# Tuning a minibinder against a bacterial RNA methyltransferase

The target was an RNA methyltransferase from a Deltaproteobacteria bacterium.

Target sequence: MKFFVALVHYPVYNRTGEVVATAITNLDVHDLARATLTYGGEAVFMVTPLERQRWLLERIIEHWQVGHGAQTHPNRKEALSRVLAVESLEEARSMVEELCGRPPLCIGTTARNRPRAVGYQELRQKMGSGGVYLILFGTGWGLTDETLDSCDLVLEPISGVGKYNHLSVRSAAAVILDRLFGRG

Starting binder: MDILEKMIEKLRKEPEEFKEFIKEKLGVLDYEFLTSPDITDEVLREMLKSYAFQFGEDAKEEFEEFLK

A model of the two together, with the target as the first chain:
Amino acid sequence: MKFFVALVHYPVYNRTGEVVATAITNLDVHDLARATLTYGGEAVFMVTPLERQRWLLERIIEHWQVGHGAQTHPNRKEALSRVLAVESLEEARSMVEELCGRPPLCIGTTARNRPRAVGYQELRQKMGSGGVYLILFGTGWGLTDETLDSCDLVLEPISGVGKYNHLSVRSAAAVILDRLFGRG
Amino acid sequence: MDILEKMIEKLRKEPEEFKEFIKEKLGVLDYEFLTSPDITDEVLREMLKSYAFQFGEDAKEEFEEFLK
């Protein structure tokens, strides 16, 4: 079994339900890269159509891979070796197919309830049989309905003890990856 | 001179004041990235543009206040 993570910056919802692009942040890049590496993921795609945002991400990666950061923070260098800039989810899917010889099964994540969402136990059992997976996380107020409809599966929302379900994407990714791939 | 160029000029003239602004507003990871000796003015400009893209008018007001 192999898995990849995509952090989608466009298309995503803002607070008022409009479709927007969001900014790539150092915090998201480092946290998702570390979480993905920790659970044995192959790569993290930072998805945005914005050329200057991808350029900036490449400068961040370069700094930690070969620049001053590589000399002072070897653990960050290792994590960021797994980060890739792409302009679309289609490019991410194509790269996975090239790397793995088959297209991934795409798994959407969302804080919203959706019909036919798969549970964690069912998804873990499916992944235990092998395969290649691409797990999508949305920045802002989440993946659009159109993006979720294009996924092969949509994972049920994270639930706690009450109604509150507004984790940051970094926290949501860590929880989801641990529930799917952690030993607990 | 536009506000981004004034911010870059401030870095060159008063680097410690600028570094504290970055640490306070963007955070420690951005501070460590932007204060490294291999960071160019172009990268700094794009980081400031990205921050303004993220926070809009609030970012512009913060830059203007810092430049006073």

All structures and binding effects described here were computed, and none has been tested experimentally.

## Helix 4, helix 3 and the loop between them

The first variant, V43F, replaced a valine in the binder's helix 4 that rested against the target's Trp55 and Arg59. Predicted affinity fell sharply. The complex could no longer be modelled with confidence, so there were no new contacts to interpret, but a phenyl ring was probably too large for this spot.

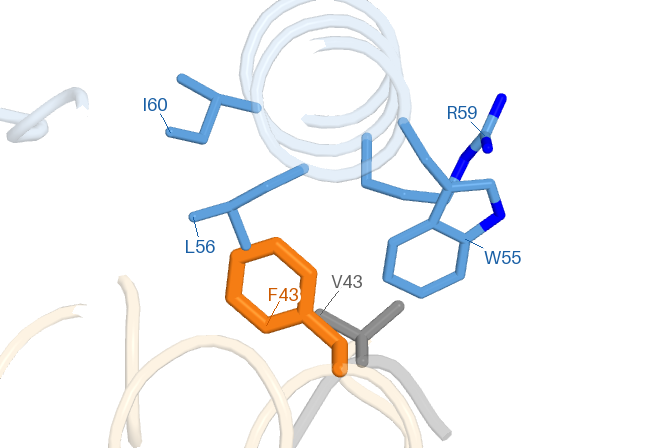
V43F beside the target's Trp55 and Arg59, with the old side chain gray, the new one orange and target residues blue. Throughout, dashed lines are the polar contacts of just the one model drawn; the description keeps to bonds found in a majority of the models.

The next variant paired D38S with F53Y. The binder's loop residue Asp38 had hydrogen-bonded to the target's His63 and His68 backbone, while Phe53 lay against target Ala21, Thr22, Ala23 and Leu50. Predicted binding was weaker. Ser38 made no lasting contact, and Tyr53 hydrogen-bonded to the Ala21 backbone but left Ala23 and Leu50. The binder's Glu32 also lost its salt bridge to target Arg76. Either substitution could have been responsible.

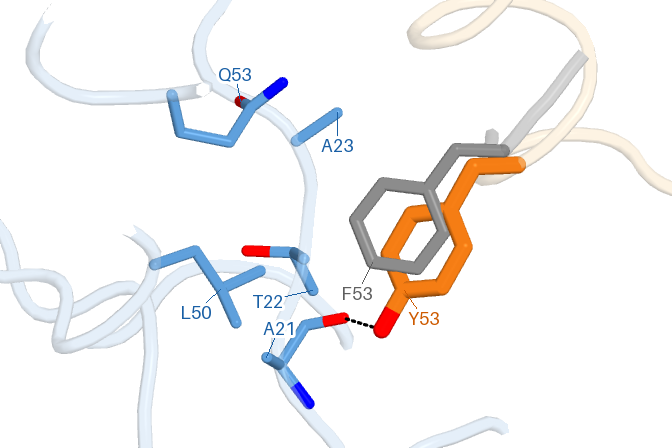
F53Y with the target's Ala21, Thr22, Ala23 and Leu50.

E32L tested that salt bridge to Arg76 by replacing the helix 3 glutamate. It scored below the starting design. Leucine only grazed the target's His63 and His73, suggesting that a hydrophobic side chain had little to offer in these polar surroundings.

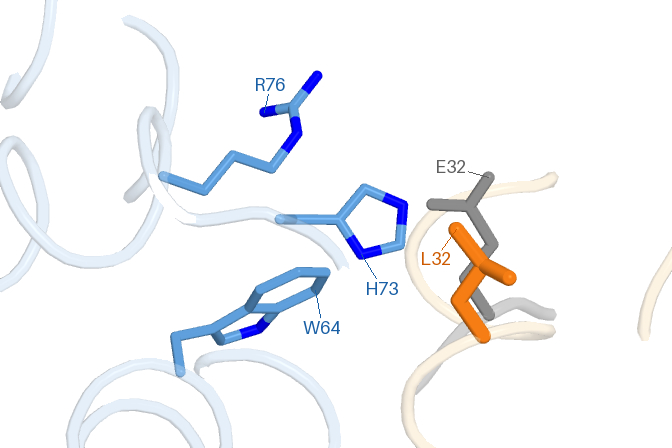
E32L near the target's Trp64, His73 and Arg76.

D38S was then combined with Q54M, changing the loop aspartate and a binder glutamine that brushed target Ala23 and Thr25. The pair was predicted to impair binding. Met54 settled against Thr25, but Ser38 was again disengaged and the binder's Pro37 came away from target His68. Glu32 traded Arg76 for a hydrogen bond to His73. A looser loop may have contributed, though the substitutions were not separated.

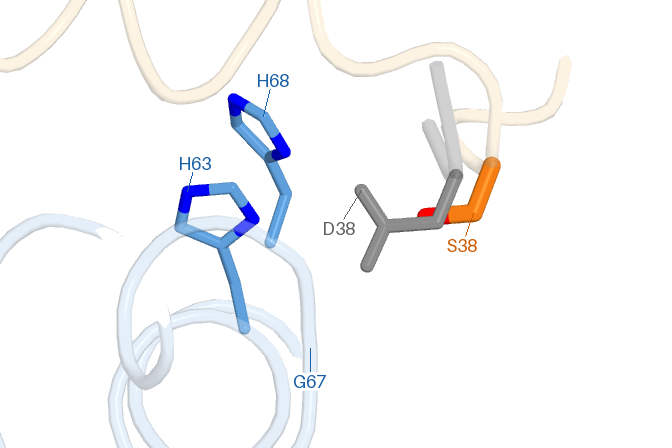
D38S beside the target's His63, Gly67 and His68.

F33Y and F53W enlarged two binder aromatics together: Phe33, which lay on the target's Arg59, Ile60 and His63, and Phe53, on the patch around Ala23. Predicted affinity fell. Tyr33 kept Ile60 and His63 and hydrogen-bonded to the Arg59 backbone, while Trp53 kept the old partners and added target Gln53. These contacts did not account for the decline.

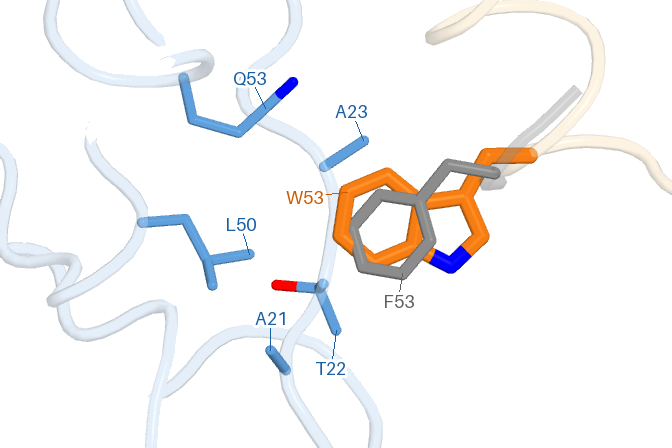
F53W among the target's Ala21, Thr22, Ala23, Leu50 and Gln53.

D38T, on its own, replaced the aspartate that bonded to target His63 and His68. Predicted binding was essentially unchanged. Thr38 held no stable contact, and the bridge from Glu32 to Arg76 disappeared too. These interactions therefore looked dispensable here, a reason for caution in blaming the earlier declines on their loss.

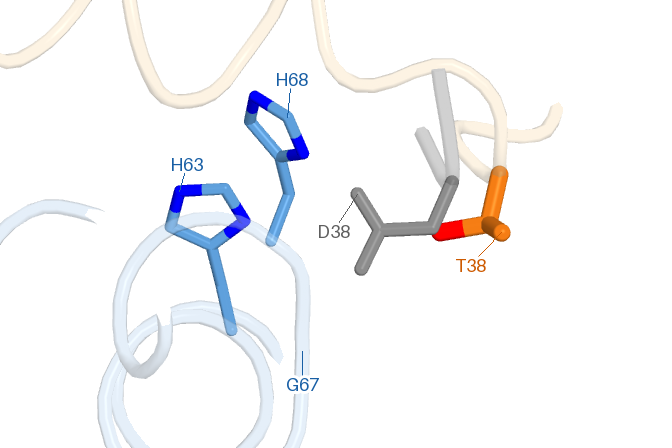
D38T beside the target's His63, Gly67 and His68.

E42Q neutralized a helix 4 glutamate that formed a salt bridge with target Arg52 and leaned on Trp55. The variant scored below the starting design. Gln42 still met Trp55, but the bridge was gone and the binder's Glu46 no longer packed against Arg52. Since glutamine has nearly the same shape, the missing charge was the likely cause.

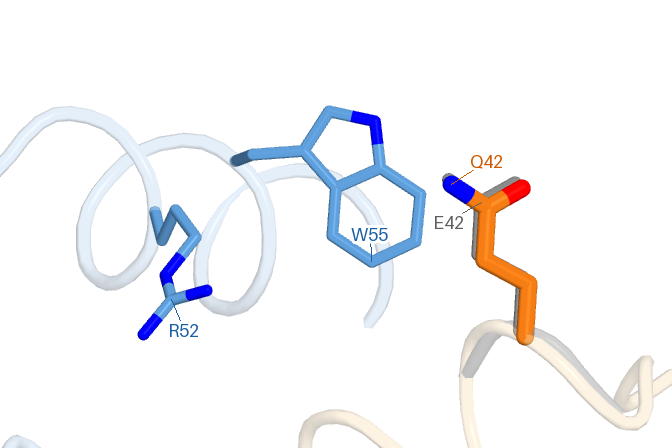
E42Q with the target's Arg52 and Trp55.

## Helix 3 and the surface around target Trp64

F33M put a flexible chain in place of the ring lying on target Arg59, Ile60 and His63. Predicted affinity rose substantially, and this became the best design so far, on which the following variants were built. Met33 kept Ile60 and His63, gave up Arg59 and reached Trp64. The binder's Glu32 also moved onto Trp64, and Asp30 and Phe53 gained packing against target Asn26 and Gln53, respectively. Methionine probably followed this surface better than a rigid ring, enough to outweigh losing the Glu32 bridge to Arg76, the Asp38 bond to His63 and the packing of binder Met47 on target Leu56.

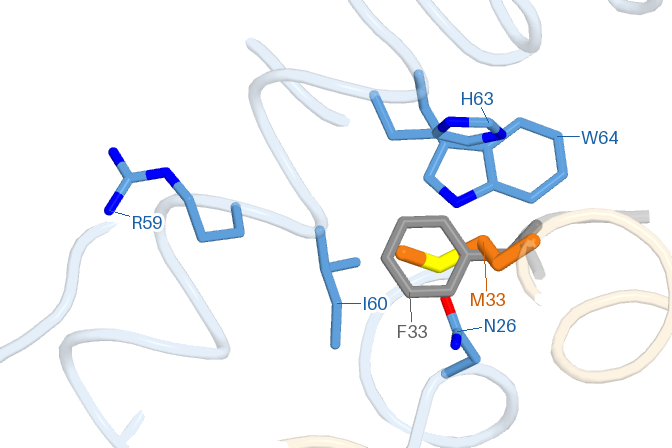
F33M among the target's Arg59, Ile60, His63 and Trp64.

L29I and E42Y came together. The binder's Leu29 had been nestled against target Asn26, His30, Trp64 and Arg76, and Glu42 still engaged Arg52 and Trp55. Predicted binding was much weaker, and no reliable binding arrangement emerged. Branching near the backbone at 29 or a bulky neutral ring at 42 could each have been disruptive.

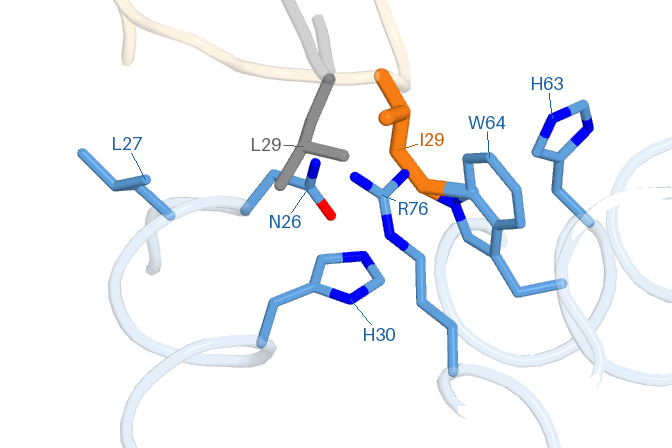
L29I near the target's Asn26, His30, Trp64 and Arg76.

E32R reversed the charge of a binder residue that now lay against target Trp64 and hydrogen-bonded to Thr72. It was predicted to impair binding. Arg32 only skimmed Trp64 and His73, and Met33 lost its hold on Trp64. Like leucine earlier, arginine apparently could not reproduce glutamate's polar contacts, and its charge may have been unwelcome near Arg76.

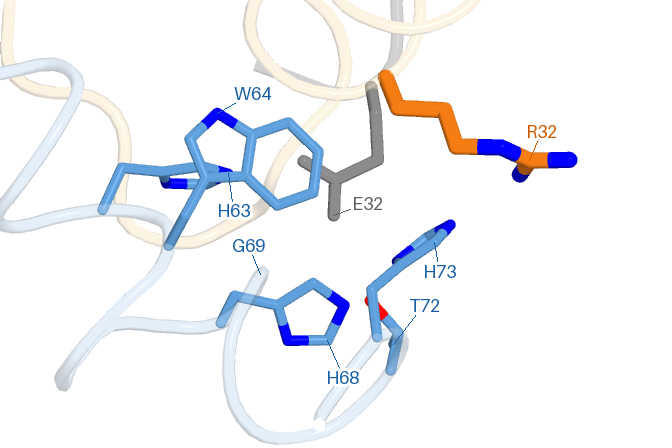
E32R with the target's Trp64, Thr72 and His73.

D30N removed the charge from a binder aspartate that both hydrogen-bonded to and packed against target Asn26. Predicted affinity fell. Asn30 kept only the hydrogen bond. Met47 gained packing on target Leu56 and Ile60, but Met33 left Trp64, Gln54 left Thr25, and the binder's Asp58 lost a salt bridge to target Arg15. Such scattered changes suggested a shift in how the whole binder sat.

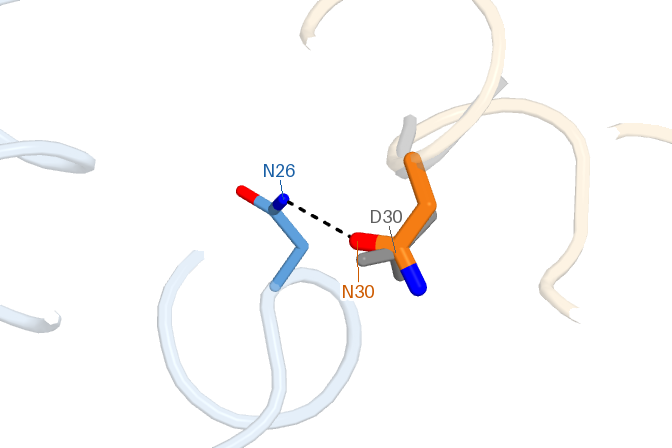
D30N beside the target's Asn26.

## Helix 4 and its flanking loops

D58E lengthened the binder loop residue that paired with target Arg15. It scored about level with the best design so far. Glu58 found no regular partner, so this peripheral salt bridge seemed to contribute little.

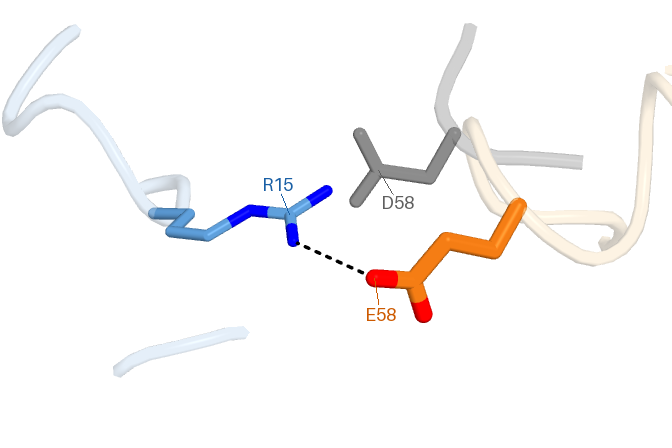
D58E near the target's Arg15.

M47L replaced a helix 4 methionine that by now made only glancing contact with target Leu56. Predicted affinity hardly moved, and the substitution was not kept. Leu47 did pack against Leu56, but a closer hydrophobic contact there evidently brought no net benefit.

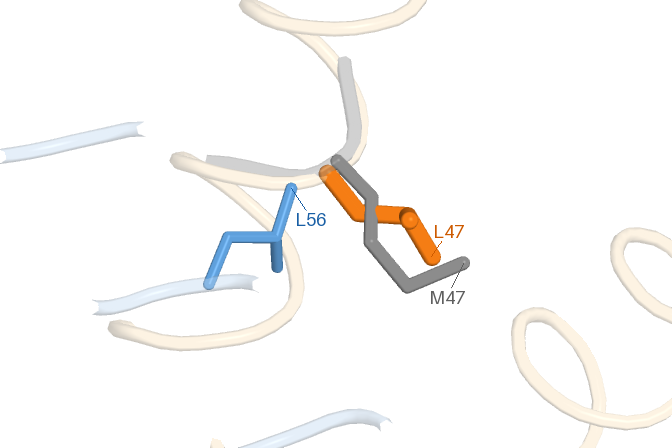
M47L beside the target's Leu56.

Another variant joined D38S to V43I. The binder's Asp38 still bonded to the target's His68 backbone, and Val43 rested on Trp55 and Arg59. Predicted binding was weaker. Ile43 kept both partners, Ser38 only brushed His63, and Met33 slipped off Trp64. Crowding at 43 would fit the phenylalanine result, but serine was present in every variant of this pattern of loop change and could equally have been the cause.

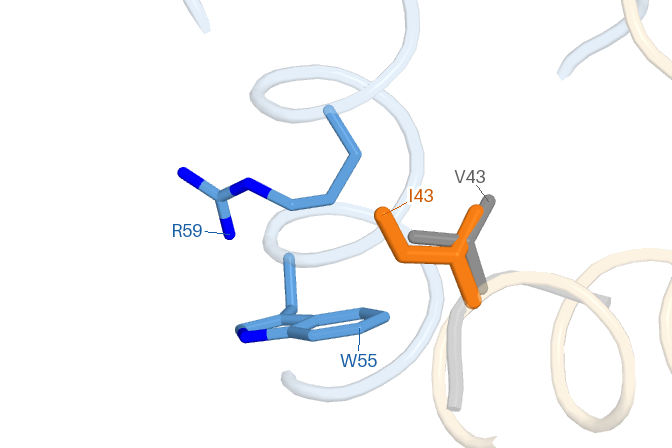
V43I with the target's Trp55 and Arg59.

S50Q extended a small binder side chain that hydrogen-bonded to target Gln53. The variant scored far below the best design so far. Gln50 reached instead to target Ala23 and the Ile24 backbone. The binder's Phe53 lost target Leu50 and Gln53, and Met33 lost Trp64. The longer side chain probably gained its own contacts by displacing more valuable ones.

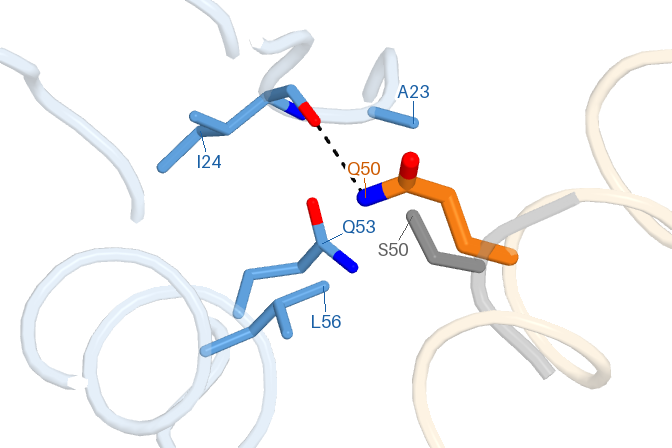
S50Q among the target's Ala23, Ile24, Gln53 and Leu56.

D38L put a hydrophobic residue where the binder's aspartate bonded to the target's His68 backbone. Predicted affinity fell. Leu38 made only marginal contact with His68, and neighbouring Pro37 lost its packing there. Because threonine had been tolerated without the hydrogen bond, disturbance of the loop was a likelier explanation than loss of that bond alone.

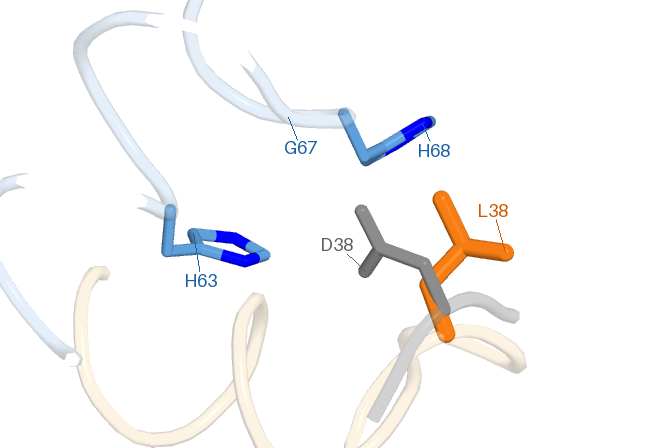
D38L beside the target's His63, Gly67 and His68.

## Helix 3 near target Arg76

L29E was combined with G56K. The binder's Leu29 sat against target Asn26, His30, Trp64 and Arg76, whereas Gly56 in helix 4 had no consistent target contact. The pair was predicted to improve binding and was kept. Glu29 preserved leucine's packing and added a salt bridge to Arg76. The binder's Glu32, Asp38 and Ile39 all gained contacts with target His63, while Asp58 lost Arg15. Lys56 stayed clear of the target. The new bridge was an appealing explanation, but lysine might also have stabilized the helix, and neither substitution was tried alone.

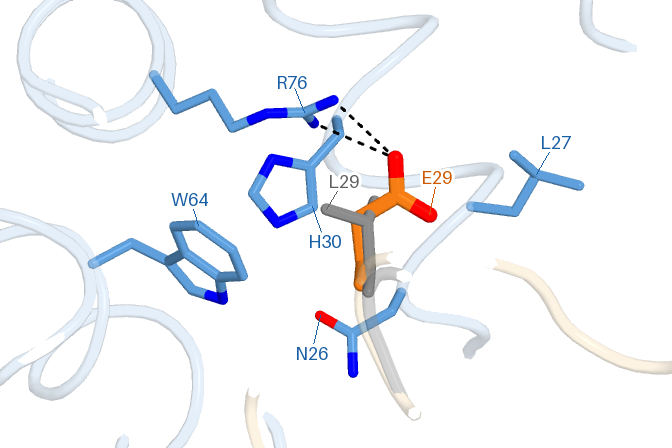
L29E among the target's Asn26, His30, Trp64 and Arg76.

## What the target wants from a binder

The best design overall carried L29E, F33M and G56K. Its interface was modelled with confidence, and its predicted binding was much stronger than that of the starting design.

Final binder: MDILEKMIEKLRKEPEEFKEFIKEKLGVEDYEMLTSPDITDEVLREMLKSYAFQFKEDAKEEFEEFLK

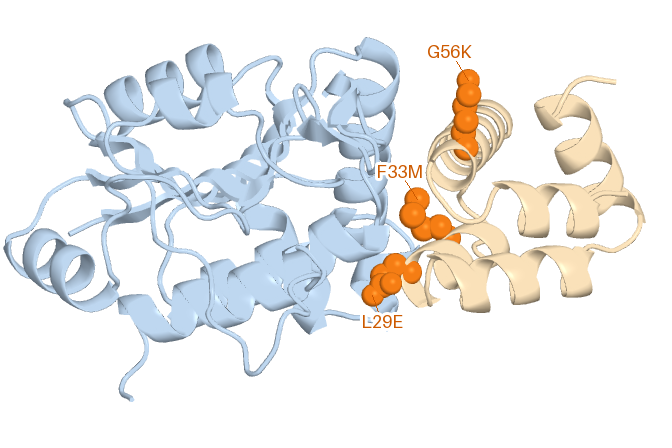
The final complex, with the target pale blue, the binder pale orange and the substituted side chains as orange spheres.

On the binder's helix 3, the predictions favor a flexible hydrophobic residue at 33, with methionine lying against the target's Ile60, His63 and Trp64. This was the one clear gain traced to a single substitution, and several variants that scored lower had lost its Trp64 contact. Acidic residues are favored around it: Asp30 at target Asn26, Glu32 near His63, Trp64 and His68, and, with less certainty, Glu29 at Arg76.

On helix 4, the predictions favor compact residues at 43 and 50, with valine against target Trp55 and Arg59 and serine bonding to Gln53. Acidic side chains suit the surroundings of target Arg52. Glutamate scored above glutamine at 42, although only Glu46 formed the salt bridge in the final model. Phe53 covered the patch around target Ala23, and larger rings there, tried only in pairs, showed no advantage.

The predictions argue against bulk at 43 or 50, neutralizing 30 or 42, leucine or arginine at 32, and leucine at 38, where serine also appeared only in lower-scoring pairs. Threonine at 38, leucine at 47 and glutamate at 58 were tolerated without gain. An added contact was worth little in these models unless the rest of the interface stayed in place.